The site considered here, on a hydrogenase maturation protease from Bacteroidota, poses a problem of mixed chemistry. Leucines and methionines lie beside charged and polar groups, so a binder must cover nonpolar surface without stranding charges away from water.

Target sequence: MNEKKTLILGLGNDILTDDGIGPRLVHDLSRIFPSQDITFNTASCGGLEIMEYIKGYRKVIFIDAIRTMNGKPGDVYHFYPSDFTETSHLSNLHDISFLTALKMGNMLDLDLPSDLHIIAIEIVEDMEFNEEFTPLVRENYPKILEKVSSLVKQSLL

Starting 65-residue minibinder: SPKKKFKSKQAKVDAVLAIMAAADNGDFERFRRLYNKYEDYLSDDILDVLRLYLFLGKLIHAAQQ

All structures and binding changes below are computational predictions, unconfirmed by measurement. The binder meets the target with helices 1 and 3. Each step is compared with the parent sequence, the best design so far. Replaced residues belong to the binder, and the residues they contact belong to the target.

## Step 1: positions 9, 46, 52

The replacements are K9→N, I46→V and L52→E. K9 makes a salt bridge and backbone hydrogen bond with D109, I46 meets M104, and L52 meets T100. Predicted binding is essentially unchanged, so the parent stays. N9 loses D109, V46 touches M104 and M107, and the binder's E52 retains T100. The salt bridge appears dispensable, unless gains mask its loss.

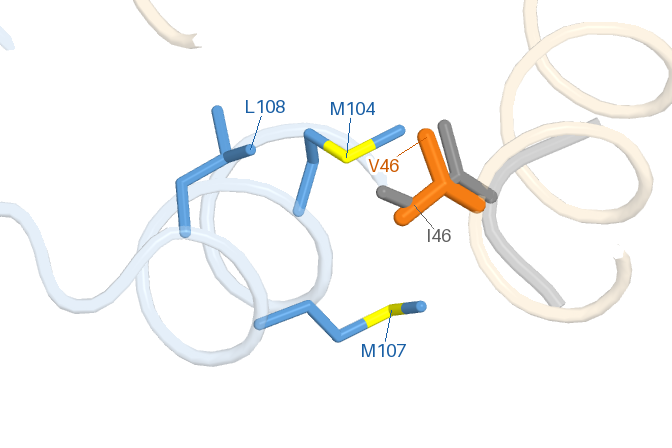
I46→V beside target M104, M107 and L108, with the old side chain gray, the new one orange and target residues blue. Dashes in these pictures mark polar contacts in a single prediction; some don't hold up in repeat predictions, and the text doesn't count them.

## Step 2: positions 20, 49

M20→I alters a helix 1 contact with L48, A101 and M104, and V49→W a helix 3 contact with K103, M104 and M107. The variant is predicted to bind far more weakly and is discarded. No reliable pose emerges; tryptophan may be too large for valine's place.

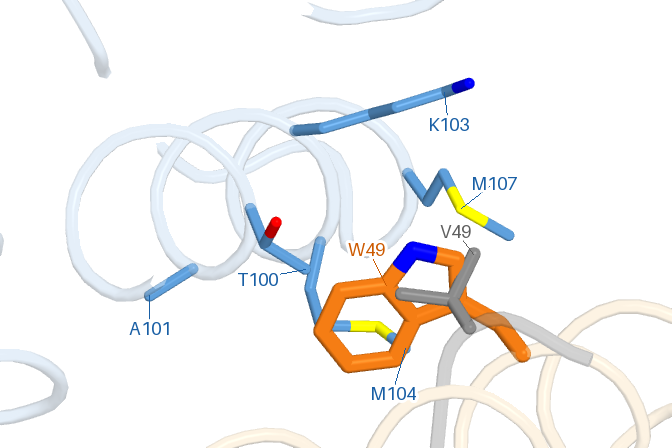
V49→W near target K103, M104 and M107.

## Step 3: positions 17, 52, 55

L17→F, L52→E and F55→Y come together. L17 touches L48, L52 touches T100, and F55 has no lasting partner. This design is predicted to bind more tightly and becomes the parent. F17 spans L48, L108 and L110, the binder's E52 keeps T100, and Y55 remains uninvolved. The ring's wider nonpolar coverage is a plausible cause, though it is not tested alone.

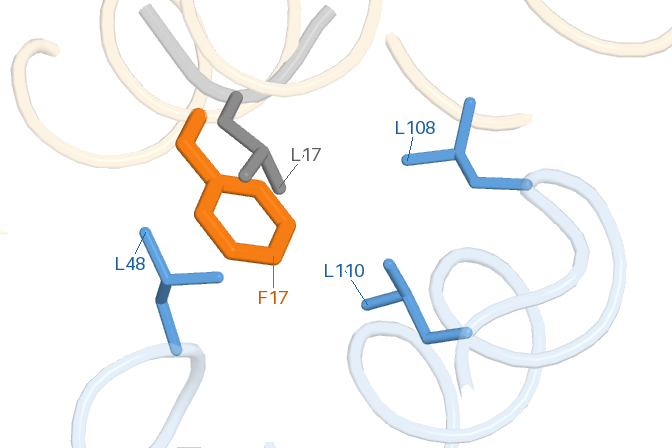
L17→F with target L48, L108 and L110.

## Step 4: positions 20, 63

M20→T shortens the side chain against L48, A101 and M104, while A63→R lengthens one with no regular contact. The pair is predicted to bind more tightly and is carried forward. T20 touches only L48, and R63 reaches L93. F17 adds the target's E52, and the binder's E52 hydrogen-bonds to T100, although binder D24 loses its bond to the L48 backbone. A smaller residue 20 may let its neighbors settle better.

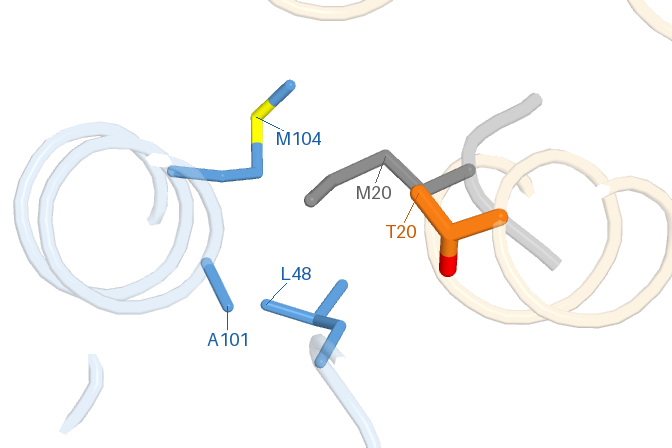
M20→T with target L48, A101 and M104.

## Step 5: positions 9, 57

K9→P removes the lysine bonded to the D109 backbone, and G57→A adds a methyl group where there is no persistent contact. The variant is predicted to bind about as tightly as the parent, which is retained. Neither new residue engages the target, again suggesting that K9 contributes little.

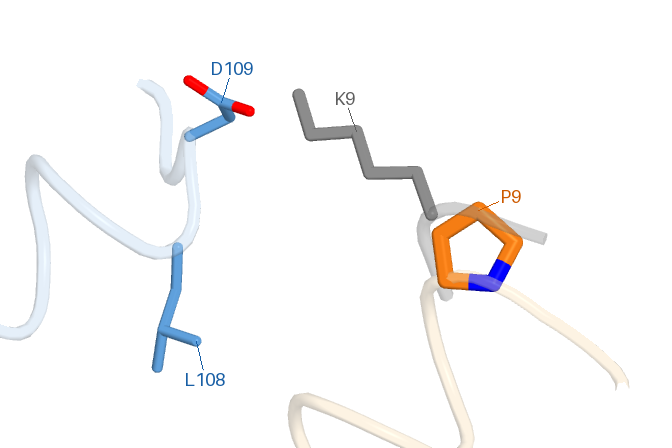
K9→P near target L108 and D109.

## Step 6: positions 17, 24, 49

The replacements are F17→K, D24→E and V49→D. F17 contacts L48, E52, L108 and L110; D24 grazes G46, G47 and L48; V49 contacts K103, M104 and M107. Predicted to bind much more weakly, the variant is dropped. Its placement is uncertain, but two new charges at largely nonpolar contacts would probably be costly to bury.

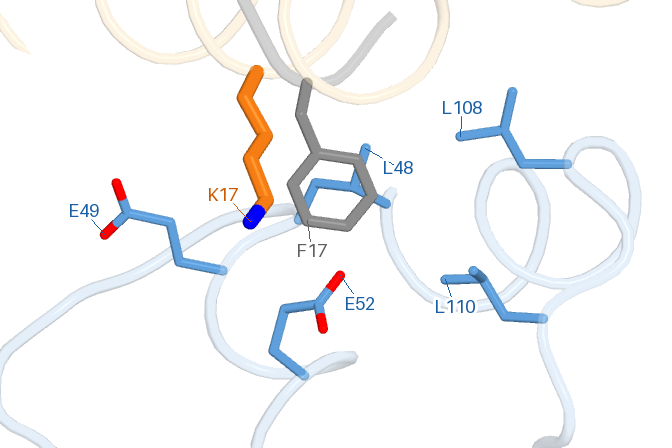
F17→K among target L48, E52, L108 and L110.

## Step 7: positions 49, 56, 57

V49→T, L56→G and G57→A all fall in helix 3. V49 lies against K103, M104 and M107, L56 against I96, and G57 has no partner. The result is predicted to bind more tightly and becomes the parent. Threonine, shaped like valine, keeps all three neighbors. G56 scarcely reaches I96, and A57 stays uninvolved. The binder's E52 loses its T100 hydrogen bond, and its L59 and I60 leave L93. These contacts do not explain the gain.

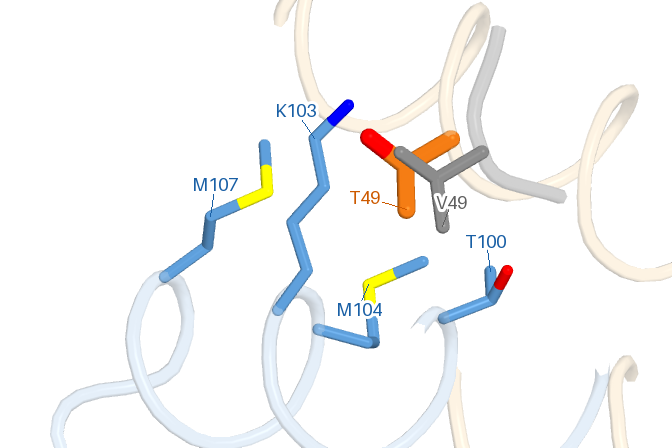
V49→T with target K103, M104 and M107.

## Step 8: positions 24, 53, 60

This step combines D24→S, Y53→S and I60→L. D24 skims G46 through L48, and I60 meets H94. Y53 rests on G47, L48, T100 and A101 and hydrogen-bonds to the L48 backbone. The variant is predicted to bind far more weakly and is set aside. S24, S53 and L60 only brush E49, T100 and L93, respectively. Losing tyrosine's ring and hydrogen bond is the likeliest cause.

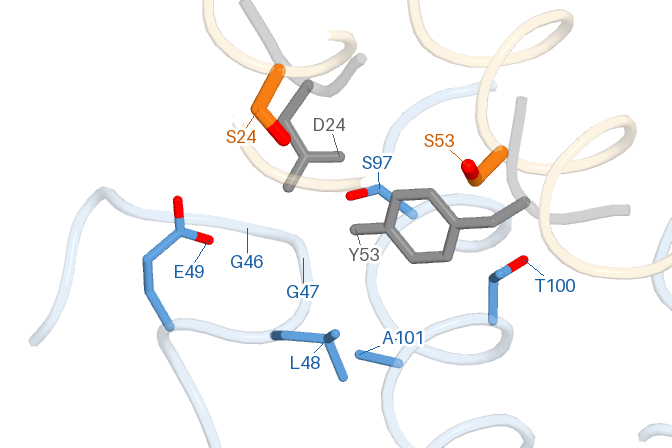
Y53→S and D24→S near target G47, L48, E49, T100 and A101.

## Step 9: positions 17, 20, 45

F17→K, T20→M and D45→E are made together. F17 touches L48, E52 and L110, T20 touches L48, and D45 grazes M107. The combination is predicted to bind more weakly, so the parent stands. K17 keeps only L48, M20 meets G47, L48 and A101, and E45 still grazes M107. Binder Y53 gains S97 but loses its packing and hydrogen bond with L48, so poorer engagement of both aromatic positions may be responsible.

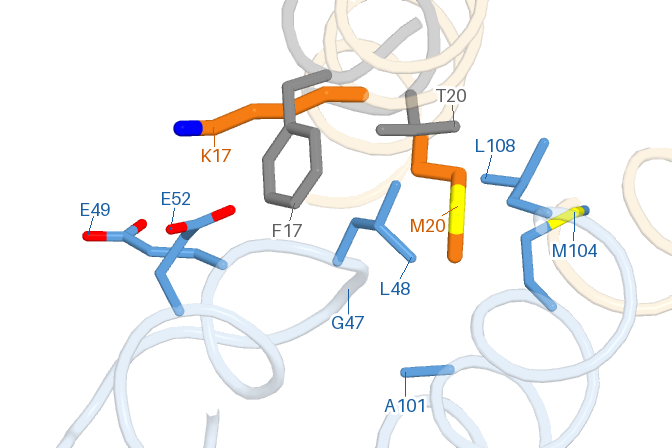
F17→K and T20→M near target G47, L48, E52 and A101.

## Step 10: positions 20, 56

T20→M and G56→L restore starting residues where T20 meets L48 and G56 hardly reaches I96. This design is predicted to bind more weakly and is not kept. M20 regains A101 and M104, and L56 regains I96. However, binder F17, T49 and Y53 lose packing against target E52, K103 and L48, respectively. Added bulk may therefore displace more useful contacts.

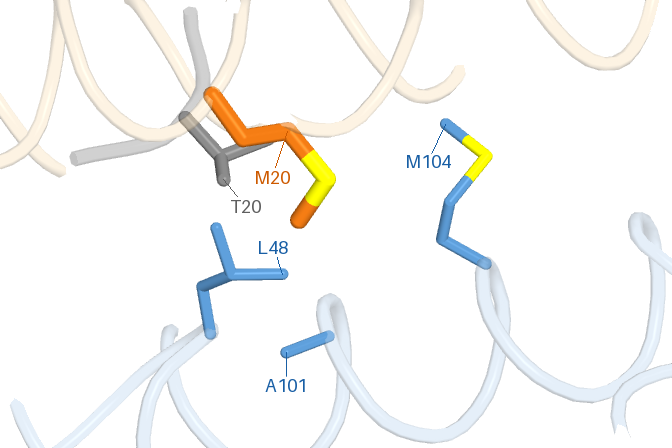
T20→M beside target L48, A101 and M104.

## Step 11: positions 17, 45, 60

The replacements are F17→K, D45→E and I60→R. F17 covers L48, E52 and L110, D45 skims M107, and I60 meets H94. The variant is rejected, being predicted to bind much more weakly. K17 forms a salt bridge with the target's E52, E45 lies against M107, and R60 hydrogen-bonds to S97. These polar gains apparently cannot repay lost packing, which includes binder I46 on M104 and Y53 on L48.

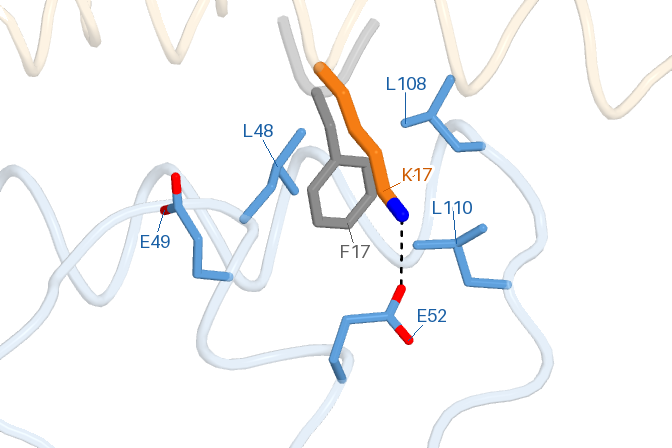
F17→K near target L48, E49, E52 and L110.

## Step 12: positions 16, 45, 52

Here V16→P accompanies D45→W and E52→D. V16 contacts M104 and L108, D45 grazes M107, and the binder's E52 now forms a salt bridge with K103. The design is predicted to bind far more weakly and is discarded. No dependable pose is found. Proline could distort helix 1, and the shorter aspartate might miss K103.

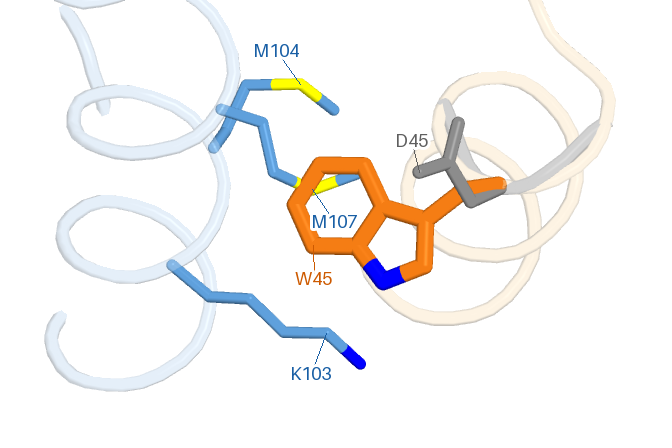
D45→W near target K103, M104 and M107, with the variant superposed on the parent's pose.

## Step 13: positions 17, 50, 52

F17→M, L50→N and E52→H alter the packing on target L48, E52 and L110, the contact with M104, and the salt bridge to K103, respectively. This variant too is predicted to bind much more weakly, and the parent remains. Its pose is unresolved, though asparagine would plausibly suit M104 less well than leucine does.

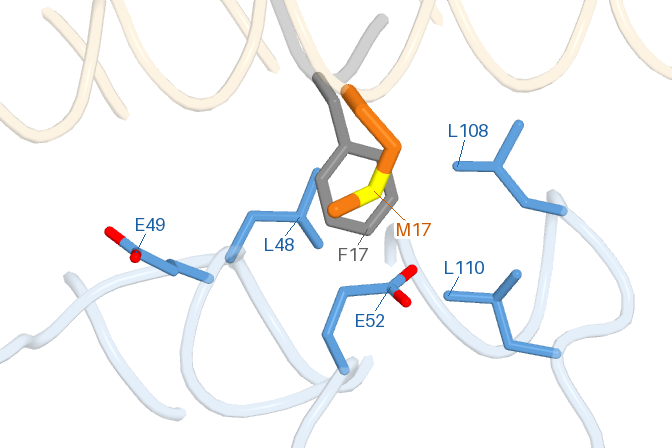
F17→M near target L48, E52 and L110, with the variant superposed on the parent's pose.

## Step 14: positions 17, 45, 50

F17→V, D45→V and L50→V introduce three valines. F17 meets L48, E52 and L110, D45 brushes M107, and L50 meets M104. The result is predicted to bind far more weakly and is dropped. It cannot be placed reliably. Valine is shorter than phenylalanine or leucine and less favorable in helices, so both packing and folding may suffer.

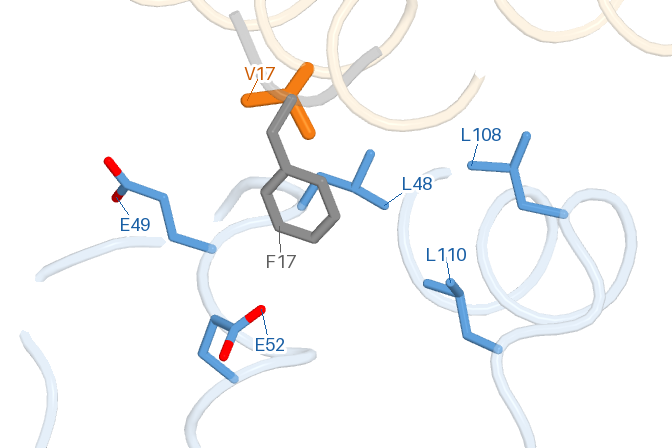
F17→V among target L48, E52, L108 and L110.

## Step 15: positions 20, 46, 63

The step makes T20→V, I46→V and R63→Q. T20 touches L48, I46 touches M104 and M107, and R63 now lacks a stable partner. Although conservative, the set is predicted to bind much more weakly and is not adopted. V20 keeps L48, V46 keeps only M107, and Q63 reaches M127. Binder F17 trades target E52 for L108, while Y53 and I60 lose packing on L48 and H94. Since step 1 tolerated V46, the loss may depend on context or on the other replacements.

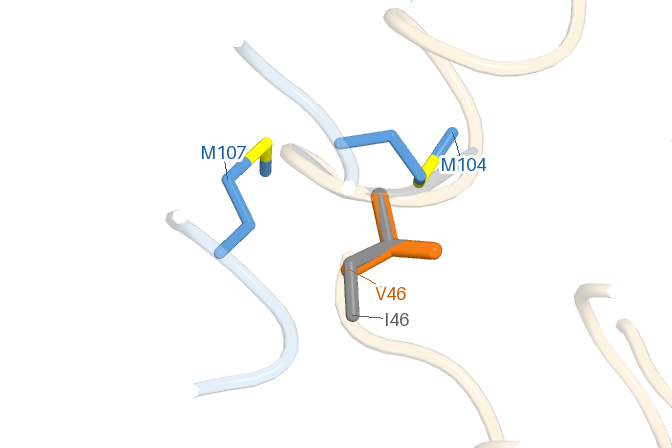
I46→V beside target M104 and M107, with the old binder superposed on the new pose.

## Step 16: positions 12, 49, 50

K12→Y, T49→E and L50→Y enlarge three side chains. K12 lies on L108, T49 on K103, M104 and M107, and L50 on M104. The variant is predicted to bind far more weakly, leaving the parent in place. With no trustworthy pose, crowding and buried charge near M104 are only possible explanations.

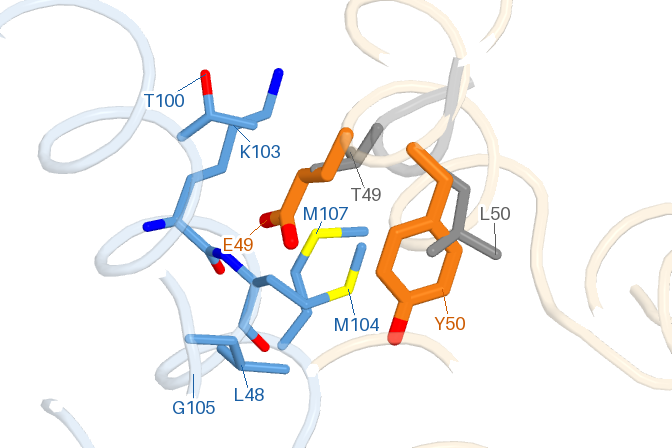
T49→E and L50→Y near target K103, M104 and M107, with the variant superposed on the parent's pose.

## Step 17: positions 17, 24

F17→I replaces the ring against target L48, E52 and L110, and D24→T a residue skimming G46 through L48. The pair is predicted to bind much more weakly and is rejected. The binder shifts: I17 meets target L48, E49 and E52, T24 meets G46, and Y53 loses packing on L48 and A101. Isoleucine misses L110, suggesting that reach matters as well as hydrophobicity.

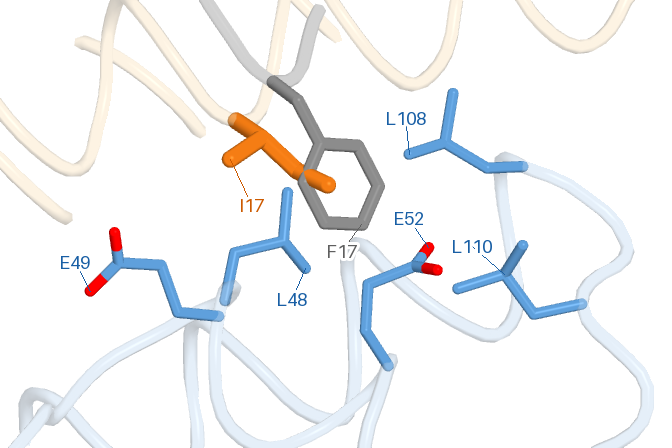
F17→I with target L48, E49, E52 and L110.

## What the target favors

The best design comes from step 7 and carries L17→F, M20→T, V49→T, L52→E, F55→Y, L56→G, G57→A and A63→R. It has a confidently modelled interface and is predicted to bind far more tightly than the start.

Final sequence: SPKKKFKSKQAKVDAVFAITAAADNGDFERFRRLYNKYEDYLSDDILDTLREYLYGAKLIHARQQ

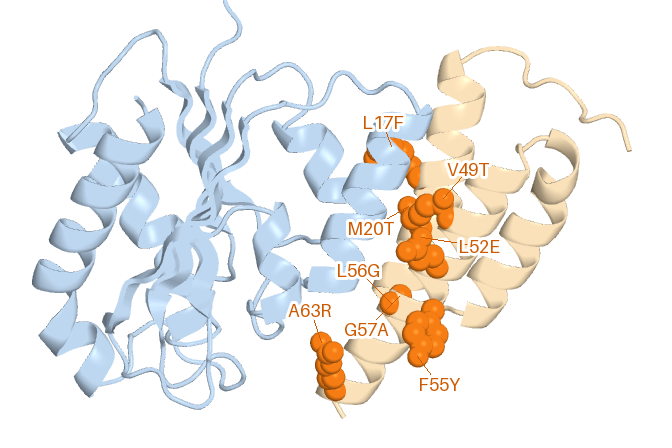
The final complex, with the target pale blue, the binder pale orange and side chains that differ from the start as orange spheres.

Because every step combines replacements, individual preferences remain inferences. The predictions favor two aromatic residues around target L48: binder F17, which extends to L110, and Y53, which covers T100 and A101 and hydrogen-bonds to the L48 backbone. Nonpolar binder residues V13, V16, I46 and L50 together cover target M104, M107, L108 and L110. Compact, uncharged residues suit binder positions 20 and 49, threonine in the best design, and glycine is accommodated at 56. At the margins, binder E52 pairs with K103 and I60 meets H94, while position 9 tolerates change.

The predictions argue against removing either aromatic ring, putting bulk or charge at binder positions 49 and 50, restoring long side chains at 20 and 56 together, or placing proline at 16. Here, extra contacts appear to be worth little when they disturb the packing around target L48 and M104.